Scientist: The target is an IS200/IS605 family transposase from Cyanobacteriota.

Target sequence: MKYSLNKGRSCVYKISLHLVFVTKYRKCAITPEMLEVMEECMGSICEGMECQLEEFNGEADHVHLLVDLSPKVAPSVLVNSLKSVSSRKMRQQFGKHLSQFYWGKPQFWSKAYCAVSTGGAPMRVVKRYIQNQDTPLAPPNHRFGRGMRG

Starting minibinder sequence: MKKVREEKIAVLEMFEILLKSGRPSAADLYLPKEYFSPSDRAELIEKLESLGLTVEVEFEDDDYIIFHIENFDNREKQLEVLREIIRSLREER

A model of the two together, with the target as the first chain:
Amino acid sequence: MKYSLNKGRSCVYKISLHLVFVTKYRKCAITPEMLEVMEECMGSICEGMECQLEEFNGEADHVHLLVDLSPKVAPSVLVNSLKSVSSRKMRQQFGKHLSQFYWGKPQFWSKAYCAVSTGGAPMRVVKRYIQNQDTPLAPPNHRFGRGMRG
Amino acid sequence: MKKVREEKIAVLEMFEILLKSGRPSAADLYLPKEYFSPSDRAELIEKLESLGLTVEVEFEDDDYIIFHIENFDNREKQLEVLREIIRSLREER
Repeated sequence: MKYSLNKGRSCVYKISLHLVFVTKYRKCAITPEMLEVMEECMGSICEGMECQLEEFNGEADHVHLLVDLSPKVAPSVLVNSLKSVSSRKMRQQFGKHLSQFYWGKPQFWSKAYCAVSTGGAPMRVVKRYIQNQDTPLAPPNHRFGRGMRG
Repeated sequence: MKKVREEKIAVLEMFEILLKSGRPSAADLYLPKEYFSPSDRAELIEKLESLGLTVEVEFEDDDYIIFHIENFDNREKQLEVLREIIRSLREER
């Protein structure tokens, strides 16, 4: 098991995402029981996308994640999945509790978020690297891109 | 609305968490345009720049404006100022 697995593009550089999600309107809607279910849910989402949830911490109005990102996954795709799936899970399992905060509407997370690569690469470099892996014939050449400098 | 103030505080608290981590040299802030008028964005950016951070527009679409933020050079001082800004915003009425 050596060289053939690596032709699947083992990432040359490690990508760790630091993510912070805050509840919509900063409602203190998250209970300790919800945090337990949420950590399991977030971990499963990451595993299903070949990522790994390394750290999960939460309070009543926010959560903090450290995720080891698969090089095959765009960061925004992971974040969208983490938010949408966990929001649905919370509404399905704790809907009665959440109705007092959001009146049954499909709301849970604030739309704003920060995403930071803790592996040392800026997010725009990570995104470009992933895009180049999806472009079979376009090596690092300045033909692409718009705001290309050149 | 008062909800804009809460969203501003949420953004600033995200930066408090990032600064305390000691790791990032840059961050991408995804700011929803629905909650932040141009003047709200300018005010928030002014507060971030008062910390010594460099803030530039990276991208904008119909839903989000994305700022690339750098210059996390003096984290301890930046944290002190940031916490004061957050406290001040929470005390406004």

The structures and binding effects we discuss are all computed predictions rather than measurements.

What does K3Q/A10G do in the binder's first helix?

Colleague: K3 rests against target Y25, while A10 grazes target V22. Predicted affinity stays about level. Q3 finds no lasting partner, G10 still grazes V22, and binder I17 loses touch with target H64. Those lost contacts seem dispensable.

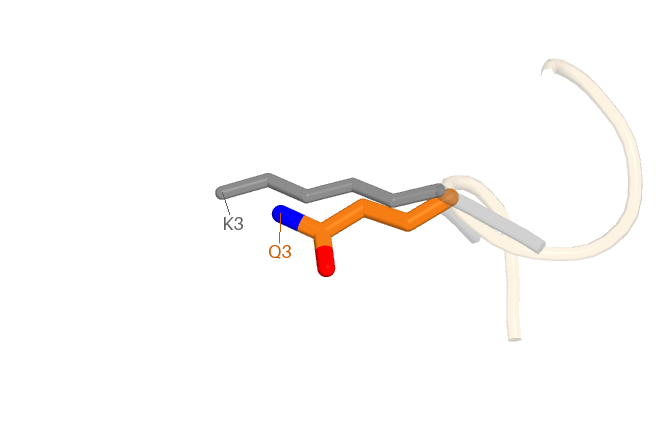
K3Q, with the old binder overlaid on the new pose and no target residue near enough to draw; close-ups show old side chains in gray, new ones in orange and target residues in blue. Throughout, dashed lines are the polar contacts of just the one model drawn; some don't hold up in repeat predictions, and the text doesn't count them.

Scientist: What about E6L, in the same helix?

Colleague: E6 has no stable contact with the target. The predicted effect is neutral, so the starting design remains the baseline. L6 lies against target Y25, a reasonable partner for leucine, but this apparently adds little.

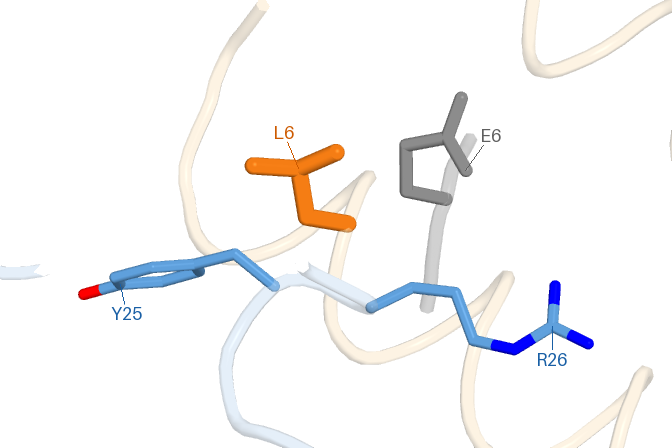
E6L beside target Y25 and R26.

Scientist: And E6Q/M14Y/Y30D together?

Colleague: E6 is unengaged, but M14 nestles among target V20, V22, A112, Y113 and C114. Y30, on the binder's first strand, lies against target Y113 and shares a backbone hydrogen bond with it. The predicted effect is negative, and no reliable binding arrangement emerges. Tyrosine may crowd the space at 14, or aspartate may poorly replace the ring at 30; this variant cannot separate them.

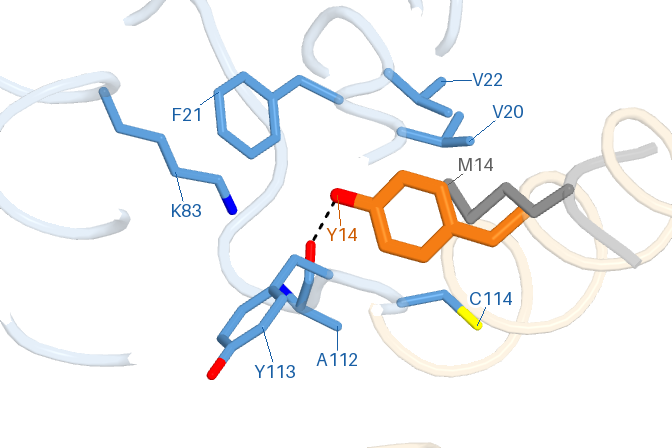
M14Y among target V20, V22, A112, Y113 and C114.

Scientist: How does D28I fare on that strand?

Colleague: D28 touches target M123 and makes a backbone hydrogen bond with target A115. Predicted affinity hardly moves. The binder shifts and the M123 contact goes, but I28 keeps the backbone bond, which may matter more than the side chain.

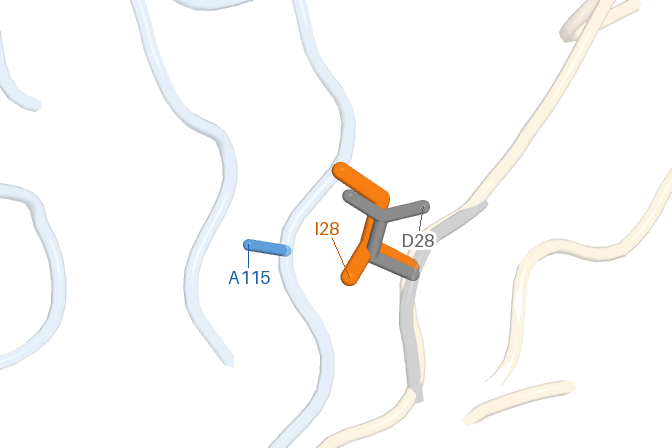
D28I near target A115, with the old binder overlaid on the new pose.

Scientist: Back in the first helix, what happens with I17T?

Colleague: I17 sits against target V20, H62 and H64. There is no clear change in predicted affinity. The smaller, more polar threonine retains only H64, and binder F15 loses target C114. The contacts don't explain why this costs so little.

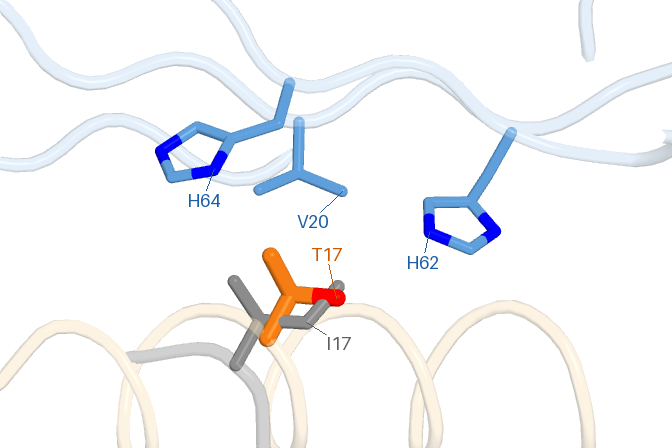
I17T beside target V20, H62 and H64.

Scientist: What comes of E6R/M14D?

Colleague: E6 lacks a regular partner, while M14 covers the largely nonpolar patch around target V20 and C114. Predicted affinity falls sharply, and the binder cannot be placed with confidence. Burying aspartate's charge there is a plausible cause, though arginine at 6 may contribute.

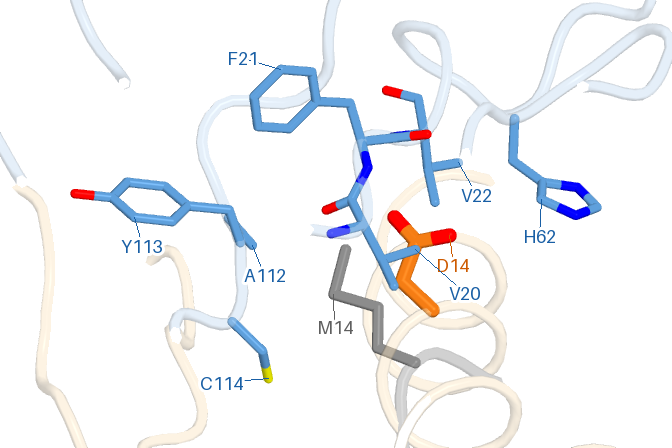
M14D near target V20, V22, Y113 and C114, with the variant overlaid on the earlier pose.

Scientist: Suppose the replacements are E7N/Y30N/Y64W?

Colleague: E7 brushes target S110, Y30 pairs with target Y113, and Y64, on the third strand, hydrogen-bonds to the backbone of target K111. The predicted effect is negative, with no trustworthy pose. As with Y30D, the ring at 30 is gone, but the lost charge at 7 or the bulkier tryptophan could also be responsible.

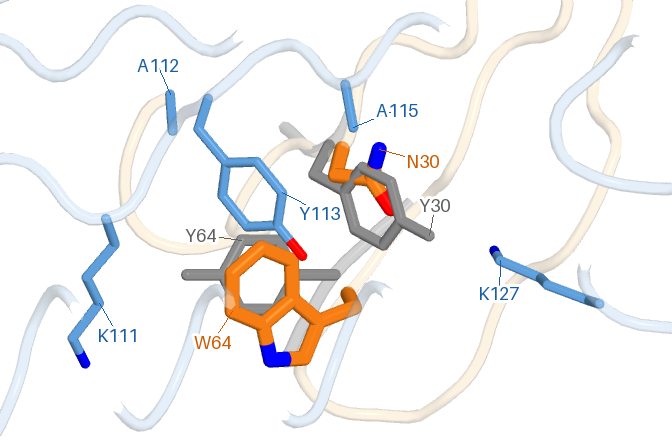
Y30N/Y64W near target K111, A112 and Y113, with the variant overlaid on the earlier pose.

Scientist: What does E6M do by itself?

Colleague: The baseline's E6 still makes no lasting contact. Predicted affinity is essentially unchanged. Like leucine, methionine reaches target Y25, again suggesting that nonpolar contact here earns little.

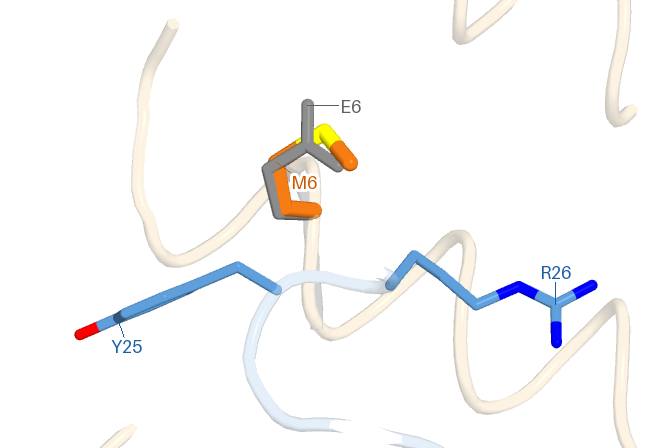
E6M beside target Y25 and R26, with the old binder overlaid on the new pose.

Scientist: And I9A/V11Y/D28Q?

Colleague: In the first helix, I9 has no regular target partner and V11 just reaches target A112. D28 meets target A115 and M123. The predicted effect is strongly negative, leaving the pose uncertain. Position 28 tolerates isoleucine, so I suspect crowding by tyrosine or weakened helix support from alanine, but neither is tested alone.

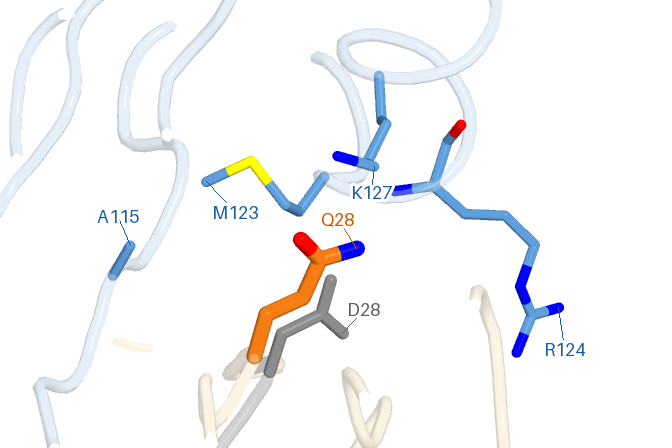
D28Q near target A115, M123, R124 and K127.

Scientist: What about R23K/E34D/Y35E, in the binder's loops?

Colleague: R23 has no settled contact, E34 forms a salt bridge with target K111, and Y35 skims target K24. Predicted affinity rises, and this variant becomes the baseline. K23 touches target H18, D34 keeps the K111 bridge, and E35 bridges to K24 while lying against K111. Binder D28 also gains a bridge to target K127. Extra negative charge beside target lysines plausibly helps, though the credit belongs to the set.

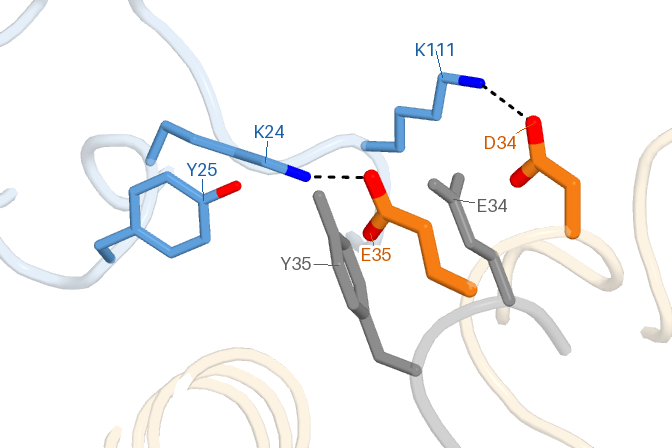
E34D/Y35E beside target K24, Y25 and K111.

Scientist: On that baseline, what does M14S do?

Colleague: It replaces the methionine spanning target V20, V22 and A112 through C114. The predicted effect is positive, so S14 is carried forward. Serine touches V20 and Y113, and the binder shifts. Its E7 leaves target Y25 and S110 for a salt bridge with K24 and a hydrogen bond to the K111 backbone. A small, uncharged residue may let the helix settle better, which also fits the predicted losses in variants carrying tyrosine or aspartate here.

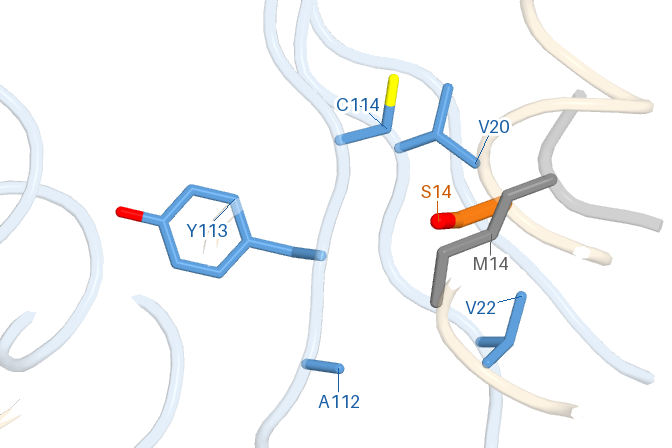
M14S among target V20, V22, A112, Y113 and C114.

Scientist: How about Y30F, which removes only a hydroxyl?

Colleague: Y30 holds target Y113 through both packing and a backbone bond. Predicted affinity falls steeply. F30 preserves both and adds contact with target A115, but binder E7 loses its hold on target K111, and binder S14 loses Y113. The hydroxyl may help position the binder, although the local contacts don't explain so large an effect.

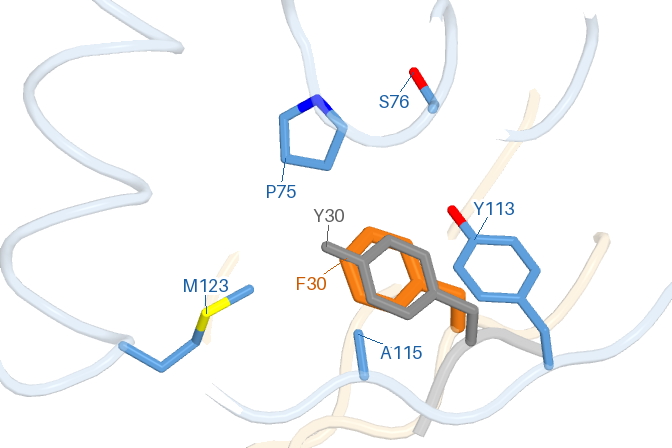
Y30F near target P75, S76, Y113, A115 and M123.

Scientist: And P24I/A26S, in the loop before that strand?

Colleague: P24 leans on target V116, and A26 on target G120. Here predicted affinity rises, and both replacements enter the baseline. I24 stays against V116, while S26 leaves G120 and only brushes V116. Isoleucine may suit the nonpolar valine, or removing proline may relax the loop, but the contacts single out neither replacement.

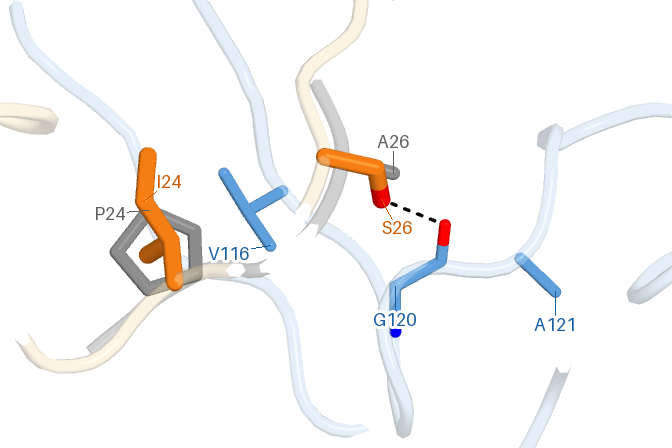
P24I/A26S beside target V116, G120 and A121.

Scientist: What happens with A10E?

Colleague: A10 makes only glancing contact with target V22 and S110. The predicted effect is negative. Glutamate reaches target V22, K24 and R26 and hydrogen-bonds to S110 and the Y25 backbone. However, the binder shifts, its E7 loses contacts with target K111, and its E6 leaves Y25. The longer side chain seems to gain its contacts by displacing the helix.

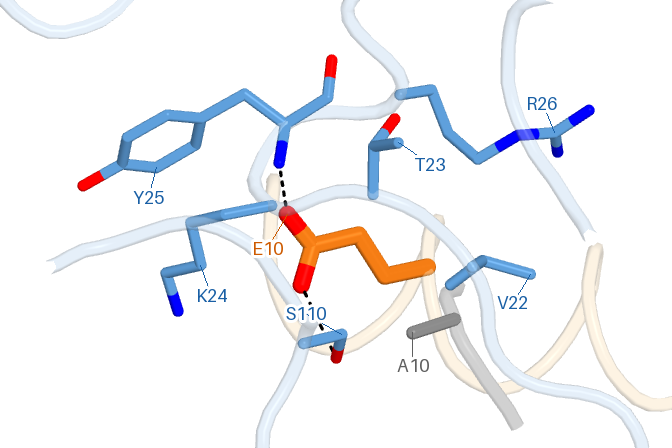
A10E among target V22, K24, Y25, R26 and S110.

Scientist: What about E6H?

Colleague: In the current baseline, E6 rests on target Y25. The predicted effect is negligible, so glutamate stays. Histidine keeps that contact, consistent with a position that accepts varied side chains.

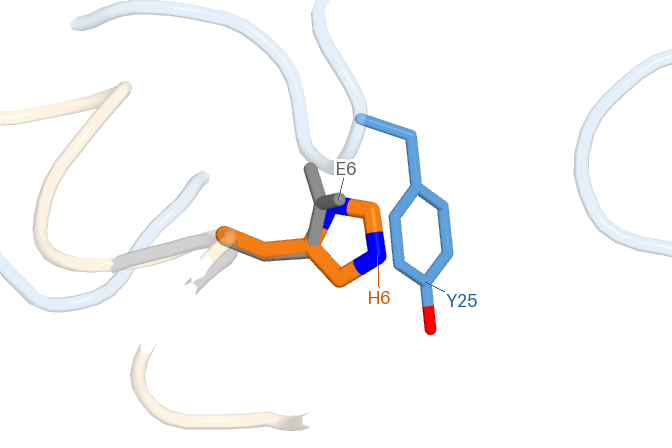
E6H beside target Y25.

Scientist: And E60L, in the loop after the second strand?

Colleague: E60 lies against target K127 and forms a salt bridge with it. The predicted effect is positive, making this the baseline. L60 has no persistent target contact, but binder D63 and Y64 now hydrogen-bond to target N80, and binder Y30 reaches target S76. Meanwhile, Y64 releases the target K111 backbone. Giving up the bridge may free this region to meet the target helix bearing S76 and N80.

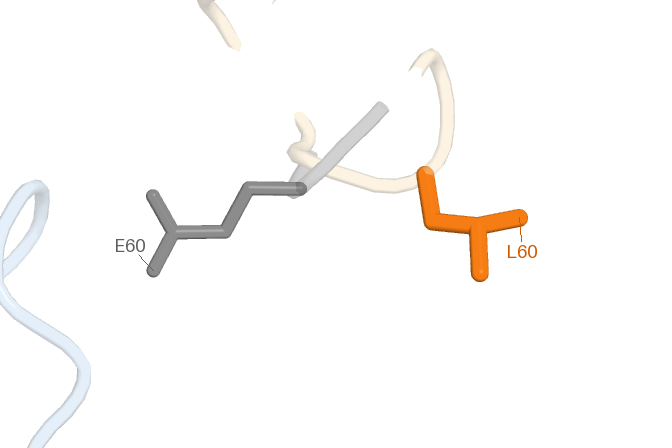
E60L, with the old binder overlaid on the new pose and no target residue near enough to draw.

Scientist: What does A10E/L29A do from there?

Colleague: A10 grazes target V22 and S110, and L29, on the first strand, sits against target C114. Predicted affinity falls a long way. E10 again bonds to S110 and the target Y25 backbone, but A29 scarcely reaches C114. Binder V11 and S14 lose target Y113, and S14 also loses target V20. Trimming leucine probably compounds glutamate's cost, though A10E alone is assessed on an earlier baseline.

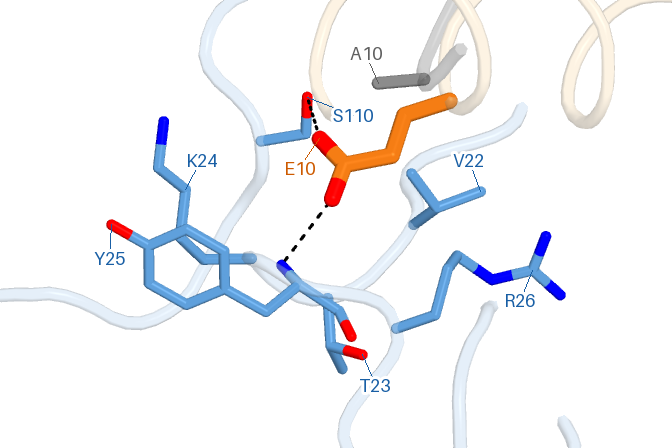
A10E near target V22, Y25 and S110.

Scientist: And K3E/I9L/A10E?

Colleague: Neither K3 nor I9 holds the target now, and A10 touches target V22 and S110 lightly. Predicted affinity falls. E3 and L9 remain unengaged, while E10 makes its familiar hydrogen bonds. Binder E7 loses its bonds to the backbone of target K111 and A112. This resembles A10E alone, making glutamate the likeliest cause.

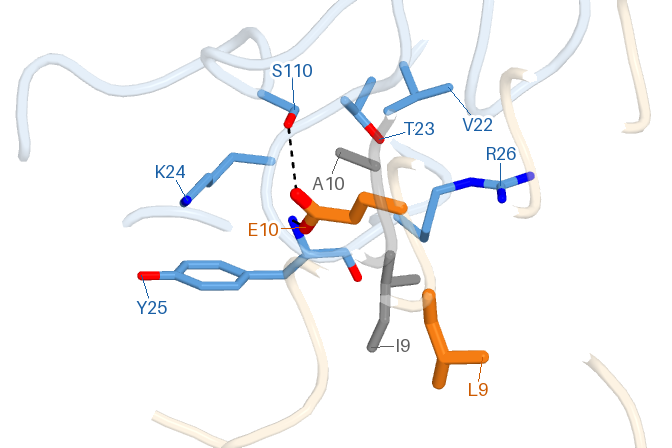
I9L/A10E near target V22, Y25, R26 and S110.

Scientist: Which design comes out best overall?

Colleague: The one carrying M14S/R23K/P24I/A26S/E34D/Y35E/E60L. Its predicted affinity is far above that of the start, and its interface is modelled with confidence.

Final sequence: MKKVREEKIAVLESFEILLKSGKISSADLYLPKDEFSPSDRAELIEKLESLGLTVEVEFLDDDYIIFHIENFDNREKQLEVLREIIRSLREER

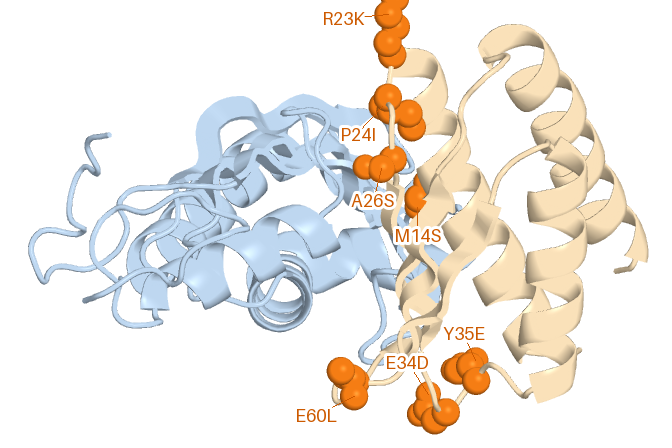
The final complex, with the target in pale blue, the binder in pale orange and side chains that differ from the start as orange spheres.

Scientist: So what does this target want from a binder?

Colleague: The predictions favor a strand paired with the target's, through backbone bonds from binder 28 and 30 to target A115 and Y113. Tyrosine is preferred at 30. Nonpolar binder residues F15, L18, I24 and L29 cover target C114 and V116. Along the first helix, small, uncharged residues suit 10 and 14, with S14 hydrogen-bonding to the target V20 backbone in the final model.

Around that center, acidic binder residues meet positive target charges: E7 with K24, E13 with R26, E35 with K111, and E56 and E70 with R124. Binder D61, D63 and Y64 supply hydrogen bonds to target S76 and N80, and leucine is favored over glutamate at 60. Position 6 is permissive.

The predictions argue against glutamate at 10 and phenylalanine at 30. Less certainly, since the evidence comes from combined replacements, they discourage tyrosine or aspartate at 14, alanine at 29 and small polar residues at 30. They also caution against adding a contact that pulls the rest of the binder out of position.